Substitutions in a minibinder against an Actinomycetes nucleotidyltransferase

The binder covered a surface where a helix lies beside β-strands and their neighbouring loops, presenting hydrophobic side chains bordered by acidic ones. This surface belonged to a nucleotidyltransferase from Actinomycetes, possibly a single domain of the enzyme, and the binder was a helical protein of 91 residues. All structures and binding outcomes here were computed, not measured.

Target sequence: MNSQIKTIKQIAKEHKVLGHAMSFGDWVIATNRIWNDERAAYDHFATLYKRTDTDHAVHMTDSEEAFLDEGHATAWAIGMAATYDDDQASR

Starting binder sequence: SLTRKERRILRNLYDHYEQVKNASFEELENYFPSESVIKYFIPLYKEYIKLLREEYRENPENREEALGYIEMLKGLLQIAEEYLKYVKEQQ

The predicted pose of the binder on its target:
Amino acid sequence: MNSQIKTIKQIAKEHKVLGHAMSFGDWVIATNRIWNDERAAYDHFATLYKRTDTDHAVHMTDSEEAFLDEGHATAWAIGMAATYDDDQASR
Amino acid sequence: SLTRKERRILRNLYDHYEQVKNASFEELENYFPSESVIKYFIPLYKEYIKLLREEYRENPENREEALGYIEMLKGLLQIAEEYLKYVKEQQ
């Protein structure tokens, strides 16, 4: 399992051109898009990070499937954050 | 009755509300990064208000908690709708 700690500014910079990064409680939800020639449209993806402190977050997971738009990618990430929160509560 | 996953999502939405409730429109970009994301959140808030109204009716023991979440979601809804209007006007 590969975990990477990044600064919030780094996450925002990496996603600024081809997506967005947003704060969502203790989570950071980032999106990216990749042009799909066959569909003549963008495929959208999400990356979920968990804040470790005010300025840092650790990479948790990436979507493997493509989504129709940023909203659907964000929805996936919100669900995944809830899954991680549920696992943590079960300890 | 709300599922476990729905309750976790609600908790994350509460944290999100605490971050945005006093935010300026300039700051809101960090929480609502695109029109697509805002348009995902608006129906989400409405659906959870509906679910919480059902919870209020069916489970009197949870009445105060359900009302608190409803009020929070109404706040988020108002913020998101006003911000969406602002974003569209910047076109």
């Amino acid at each position: 399992m590969n975990s990477q700690i990044k600064t919030i500014k780094q996450i925002a910079k990496e996603h600024k051109v081809l997506g967005h990064a947003m704060s969502f409680g203790d989570w950071v939800i980032a999106t990216n898009r990749i042009w799909n020639d066959e569909r003549a449209a963008y495929d959208h993806f999400a990356t979920l990070y968990k804040r470790t402190d005010t300025d840092h977050a650790v990479h948790m997971t990436d979507s493997e499937e493509a989504f129709l738009d940023e909203g659907h990618a964000t929805a996936w990430a919100i669900g995944m954050a809830a899954t991680y929160d549920d696992d943590q509560a079960s300890r | 009755s709300l599922t476990r996953k729905e309750r976790r999502i609600l908790r994350n939405l509460y944290d999100h509300y605490e971050q945005v409730k006093n935010a300026s429109f300039e700051e809101l970009e960090n929480y609502f990064p695109s029109e697509s994301v805002i348009k995902y959140f608006i129906p989400l808030y409405k659906e959870y208000i509906k679910l919480l109204r059902e919870e209020y009716r069916e489970n009197p023991e949870n009445r105060e908690e359900a009302l608190g979440y409803i009020e929070m979601l109404k706040g988020l809804l108002q913020i998101a709708e006003e911000y969406l209007k602002y974003v569209k006007e910047q076109q």

Residues below belong to the binder unless assigned to the target. In the starting model, helix 1 ran from target D86 across A82 and I78 to F24 and G25. Helix 2 and the following loop met the target strand bearing H20, M22 and S23, while helix 3 lay along the target helix from E70 to I78. Each mutant was made from, and compared with, the best design at that point, called the template.

1. Mutant R7W+R8K, assessed against the target, showed a predicted gain in affinity. Both positions lay in helix 1. Position 7 had no stable target contact as either arginine or tryptophan. K8 kept the positive charge of R8, suited to this acidic edge, and packed against the same target residues, A82, D85 and D86. Nearby, K5 picked up a contact with target A82. The gain could not be assigned to either substitution, and both entered the template.

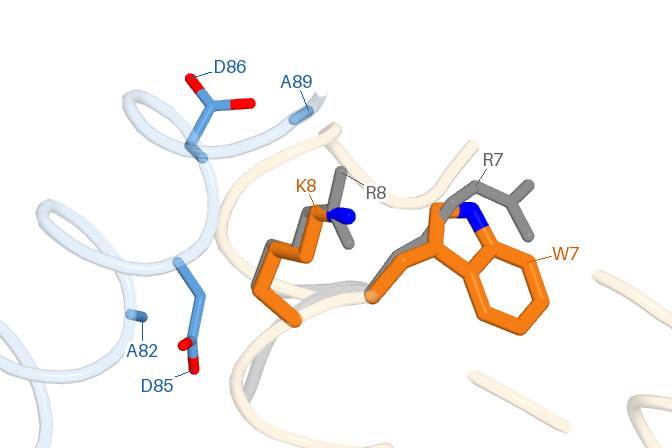
R7W+R8K near target A82, D85 and D86, with old side chains in gray, new ones in orange and target residues in blue. Dashes in these pictures mark polar contacts in a single prediction; only those that persist from model to model count as bonds in the text.

2. With N12L+D15G introduced, the computed affinity rose. In helix 1, N12 had packed against target F24 and hydrogen-bonded to target D85. Leucine gave up that bond but reached target A81 and A82 as well as F24, a nonpolar patch suited to its side chain. D15 had sat near the like charge of target D26, whereas G15 only grazed target G25. Better packing, relief of repulsion or both may have outweighed the losses, which included the salt bridge from R4 to target D86. Both substitutions were carried forward.

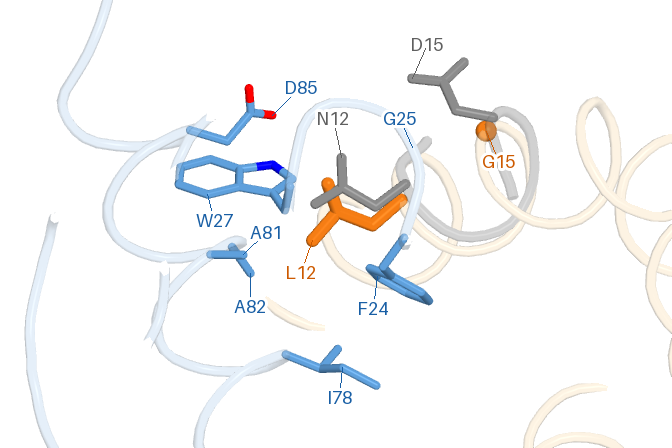
N12L+D15G with target F24, G25, A81, A82 and D85.

3. Placed in the template, I9V+L10Q severely impaired predicted binding. V9 still packed against target I78, and position 10, also in helix 1, had no lasting target contact before or after. F41, however, lost target F24 and gained target T74. A smaller side chain at 9 or a polar one at 10 may have disturbed the packing between the binder's helices. The template was unchanged.

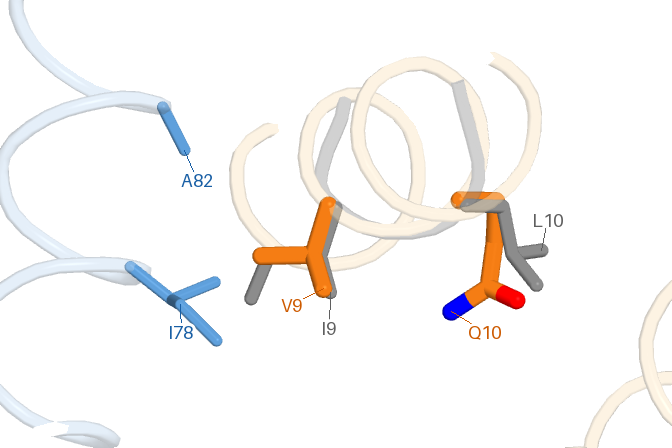
I9V+L10Q with target I78 and A82.

4. Mutant S36N showed a loss in modelled affinity. Like serine, asparagine at this helix 3 position hydrogen-bonded to the backbone of target G71, and it added packing against target D69. The contacts therefore did not explain the loss, although a longer side chain may fit less comfortably so close to the target backbone. S36 was retained.

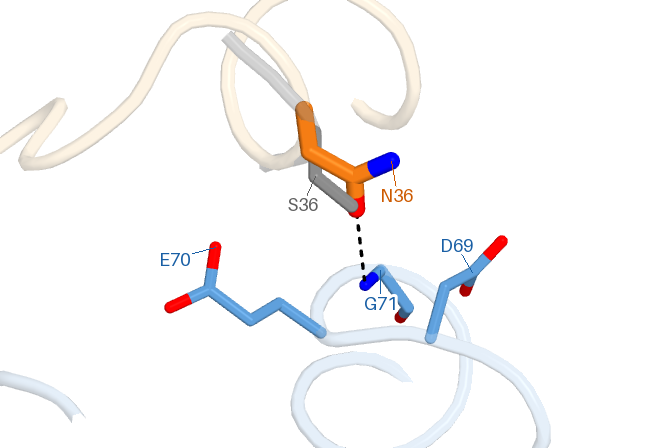
S36N with target D69, E70 and G71.

5. With L12I+V37H+F41L introduced, predicted affinity fell sharply. I12 kept the contacts of leucine with target F24, A81 and A82. In helix 3, V37 had packed against target E70 and T74; histidine added target H20 and M22 and a hydrogen bond to T74. L41 only brushed target M22, F24 and I78, against which phenylalanine had packed. Underfilling this hydrophobic site was a plausible cause, though the effects could not be separated. None of the substitutions was kept.

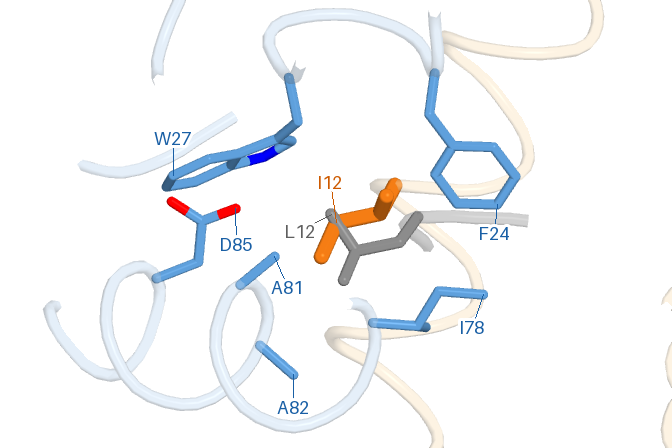
L12I with target F24, A81 and A82.

6. Added to the template, P43D+L51R+G75D strengthened predicted binding. Positions 43 and 51 in helix 3 and position 75 in helix 4 made no sustained target contact in either form. Elsewhere, Y40 gained target T74, while V37 lost it and K8 lost target A82. These shifts did not account for the gain. Replacing proline and glycine, which both tend to destabilize helices, may have steadied the fold. All three substitutions joined the template.

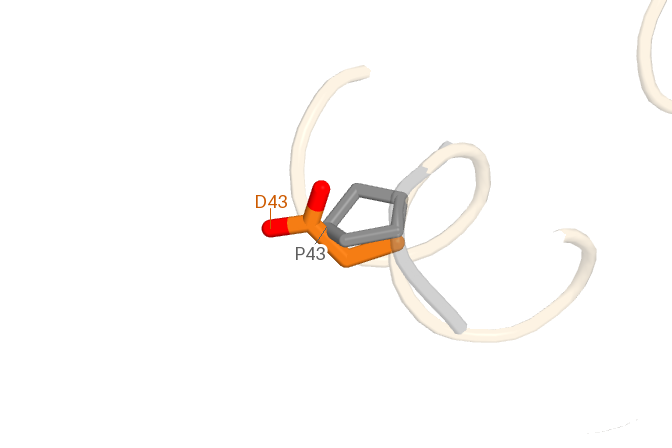
P43D, with no target residue close enough to be drawn.

7. Mutant Y48L showed essentially no change in computed affinity. Neither tyrosine nor leucine at this helix 3 position engaged the target consistently, which suggested that the ring mattered little to the interface. The template kept Y48.

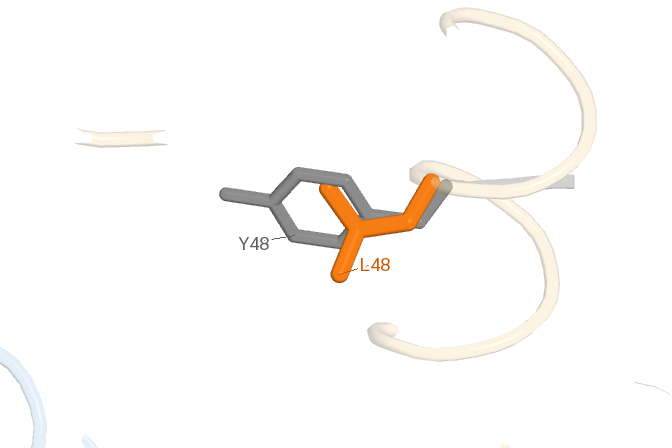
Y48L, with no target residue within drawing range.

8. With F41M introduced, predicted affinity fell. F41 had packed against target M22, F24, T74 and I78, whereas methionine held only I78. Its neighbour Y40 lost target I78, and new contacts from K8 to target D85 and from I9 to target I78 evidently did not compensate. Methionine is hydrophobic but narrow and flexible, so this single substitution suggested that a broad, rigid ring better spanned the target's strand and helix. F41 stayed.

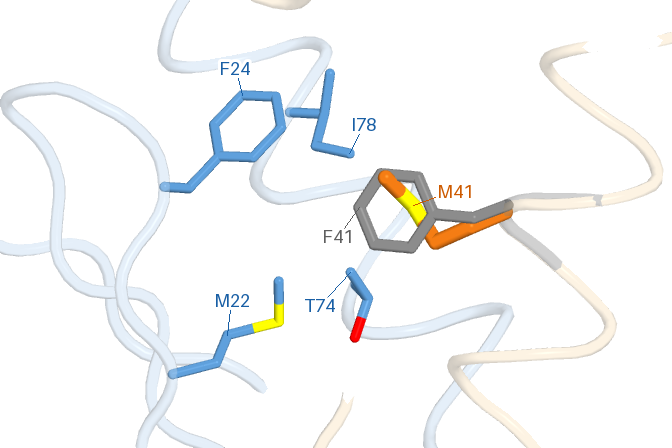
F41M with target M22, F24, T74 and I78.

9. Introduced into the template, Y40A improved modelled binding. The helix 3 tyrosine had lain across target G71, T74, A75 and I78, while alanine touched only G71. K8 regained target A82, and F41 lost target M22. The smaller contact area did not itself explain the gain. Possibly the bulky ring had hindered seating against the target helix, or alanine had stabilized the binder's own helix. Y40A was carried forward.

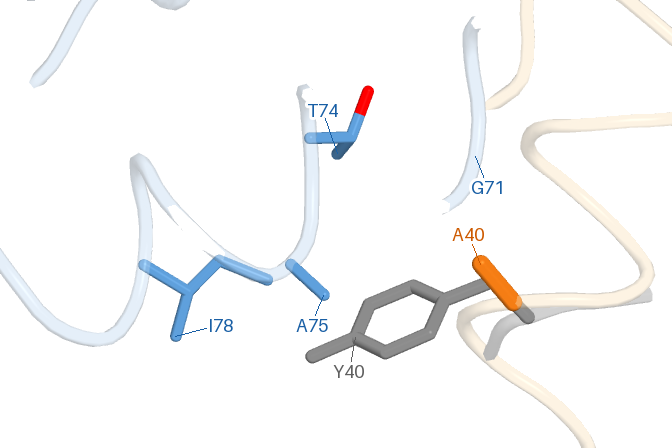
Y40A with target G71, T74, A75 and I78.

10. Mutant K8Y+P33Y+V37G showed a large predicted loss in affinity. It could not be placed on the target with confidence, so its contacts were unknown. In the template, K8 had packed against target A82 and formed a salt bridge with target D87. P33, in the loop before helix 3, had rested on target H20 and M22, and V37 on target M22 and E70. Removing the charge, the rigid proline or the valine side chain could each have contributed. The mutant was discarded.

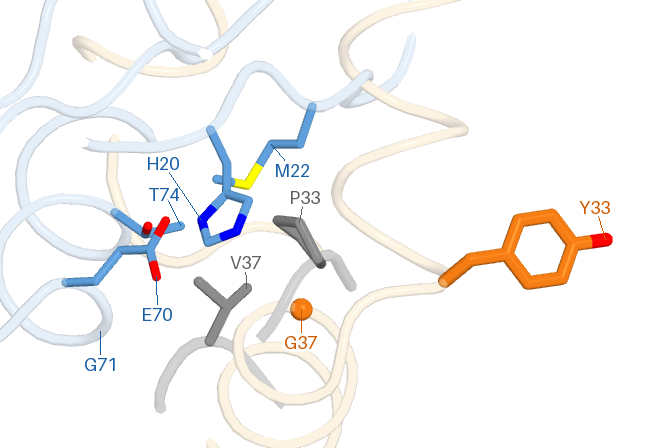
P33Y+V37G, superimposed on the template's pose, with target H20, M22, E70 and T74.

11. With F41Y+E65D introduced, computed affinity held about steady. Y41 packed against target F24, T74 and I78 just as phenylalanine had, consistent with a preference for an aromatic ring. In helix 4, E65 had lacked a stable target contact, whereas D65 formed a salt bridge with target R91. The pair offered no net benefit, and neither substitution was adopted.

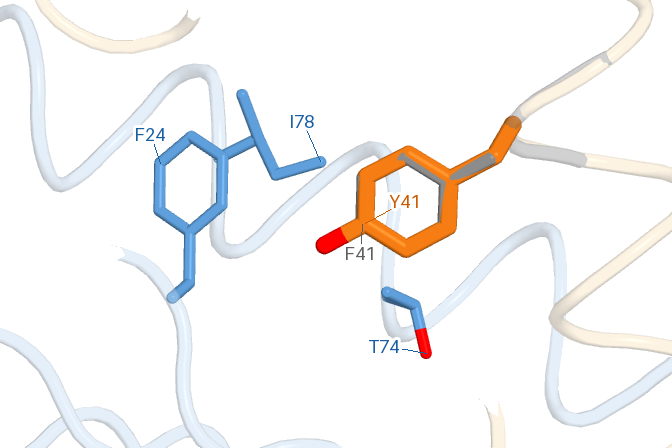
F41Y with target F24, T74 and I78.

12. Made in the template, L44F greatly weakened predicted binding. Both leucine and phenylalanine at this helix 3 position only skimmed target I78. Elsewhere, S36 lost its hydrogen bond to the backbone of target G71, and K8 lost target A82. Losses at such separate sites suggested that the larger ring had altered the binder's helix packing or its seating on the target. L44 was retained.

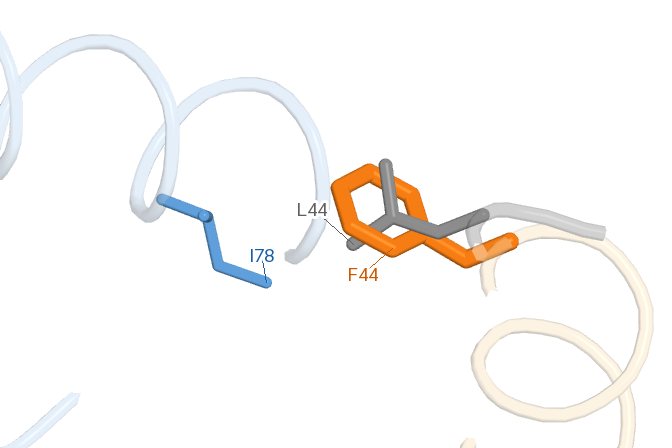
L44F with target I78.

13. Mutant Q19I+Y31E+N62R showed a steep drop in modelled affinity. Q19, in helix 1, had packed against target G25 and hydrogen-bonded to its backbone; isoleucine, lacking a polar side chain, made no lasting contact. Y31, in helix 2, had packed against target S23, whereas glutamate merely grazed target M22 and S23. The backbone hydrogen bond between N30 and target S23 also disappeared. Loop position 62 remained out of contact. A loosened hold on the target strand was a likely explanation, and the template stood.

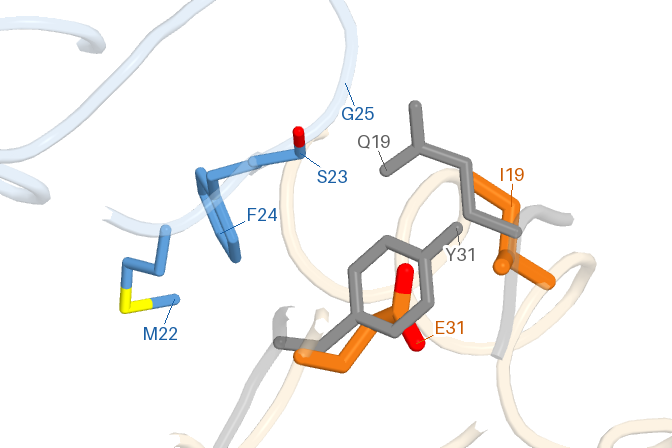
Q19I+Y31E with target M22, S23 and G25.

14. With R11E+Q19E+K39E introduced, predicted affinity fell heavily. E19 kept a hydrogen bond to the backbone of target G25 but no longer packed against it. In helix 1, E11 lost the marginal contact of arginine with target R91, and position 39 in helix 3 had no stable contact either way. K8 moved from target D87 to D86. Each substitution made the binder more negative, which may have been unfavorable against a site rich in carboxylates. None was kept.

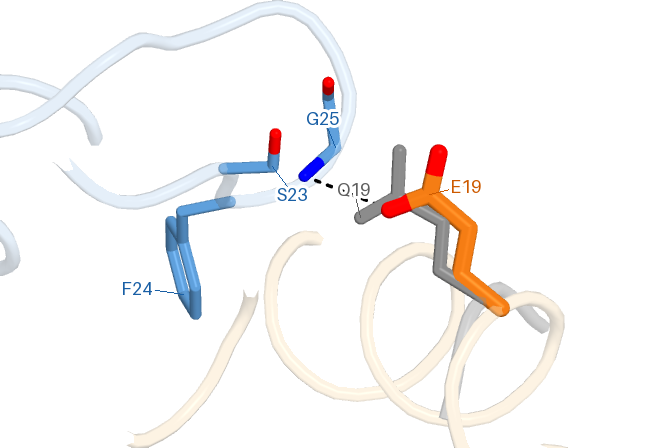
Q19E with target S23, F24 and G25.

15. Applied to the template, S36A+V37A strongly impaired computed binding. Without a hydroxyl, A36 could not hydrogen-bond to the backbone of target G71. A37 only brushed target M22, where valine had packed against both M22 and E70. K8 also lost target D87. Trimming these adjacent side chains probably loosened the start of helix 3 from the target, though their individual shares were unresolved. S36 and V37 remained.

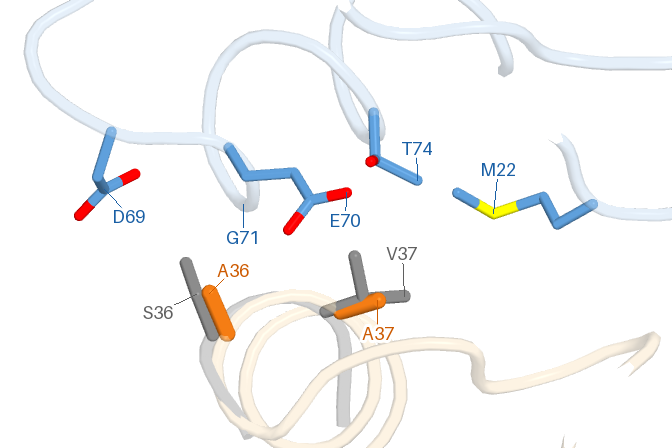
S36A+V37A with target M22, E70 and G71.

16. Mutant Y31R showed a large loss in predicted affinity. Arginine still packed against target S23, so the local contact did not explain the result. V37 lost target M22 and K8 lost target D87, while F41 gained target M22 and R4 formed a salt bridge with target D86. The same shifts had accompanied the mutant containing Y31E. Since mutants with either charge at 31 fared poorly, the uncharged ring may have helped to position this part of the binder. Y31 was retained.

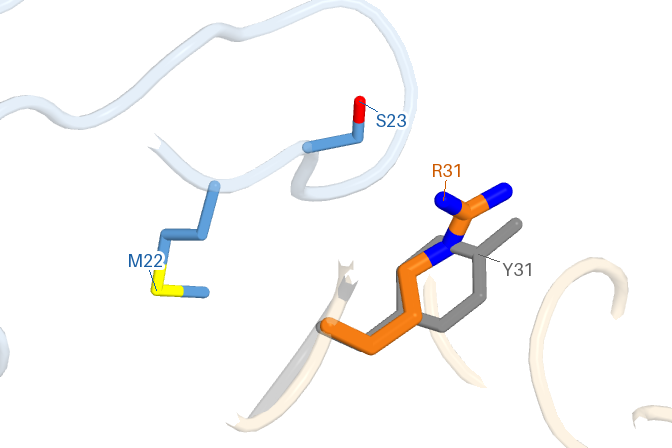
Y31R with target M22 and S23.

The best design overall was the template reached with mutant 9, carrying R7W+R8K+N12L+D15G+Y40A+P43D+L51R+G75D. It was predicted to bind far better than the starting design, with a confidently modelled interface.

Final binder sequence: SLTRKEWKILRLLYGHYEQVKNASFEELENYFPSESVIKAFIDLYKEYIKRLREEYRENPENREEALGYIEMLKDLLQIAEEYLKYVKEQQ

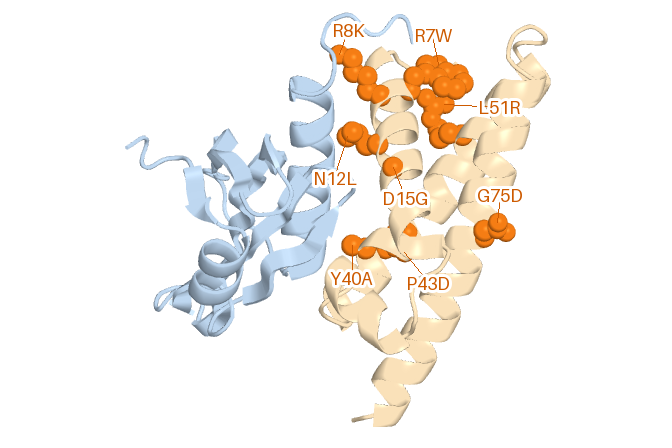
The final complex, with the target in pale blue, the binder in pale orange and side chains that differ from the start as orange spheres.

Taken together, the predictions favored hydrophobic coverage of target F24, I78, A81 and A82, with an aromatic ring at binder position 41 and leucine at 12, although N12L was tested only alongside D15G. L13 and H16 completed the cover over target F24, while P33 and V37 rested on target M22. Alanine was preferred to tyrosine at 40, facing target G71, serine to asparagine at 36, and tyrosine to arginine at 31, against target S23. Around this core, the best model kept hydrogen bonds from Q19, N30 and S36 to the backbone of target G25, S23 and G71, respectively, and from S34 to target E70. A positive side chain at 8 met the acidic loop at target D87.

The predictions argued against methionine at 41, extra bulk at 44 and shrinking 36 and 37 together. Less certainly, since the evidence came from combined substitutions, they disfavored acidic side chains near the target's carboxylates, as at 15 and 19, and the smaller or more polar replacements at 9 and 10.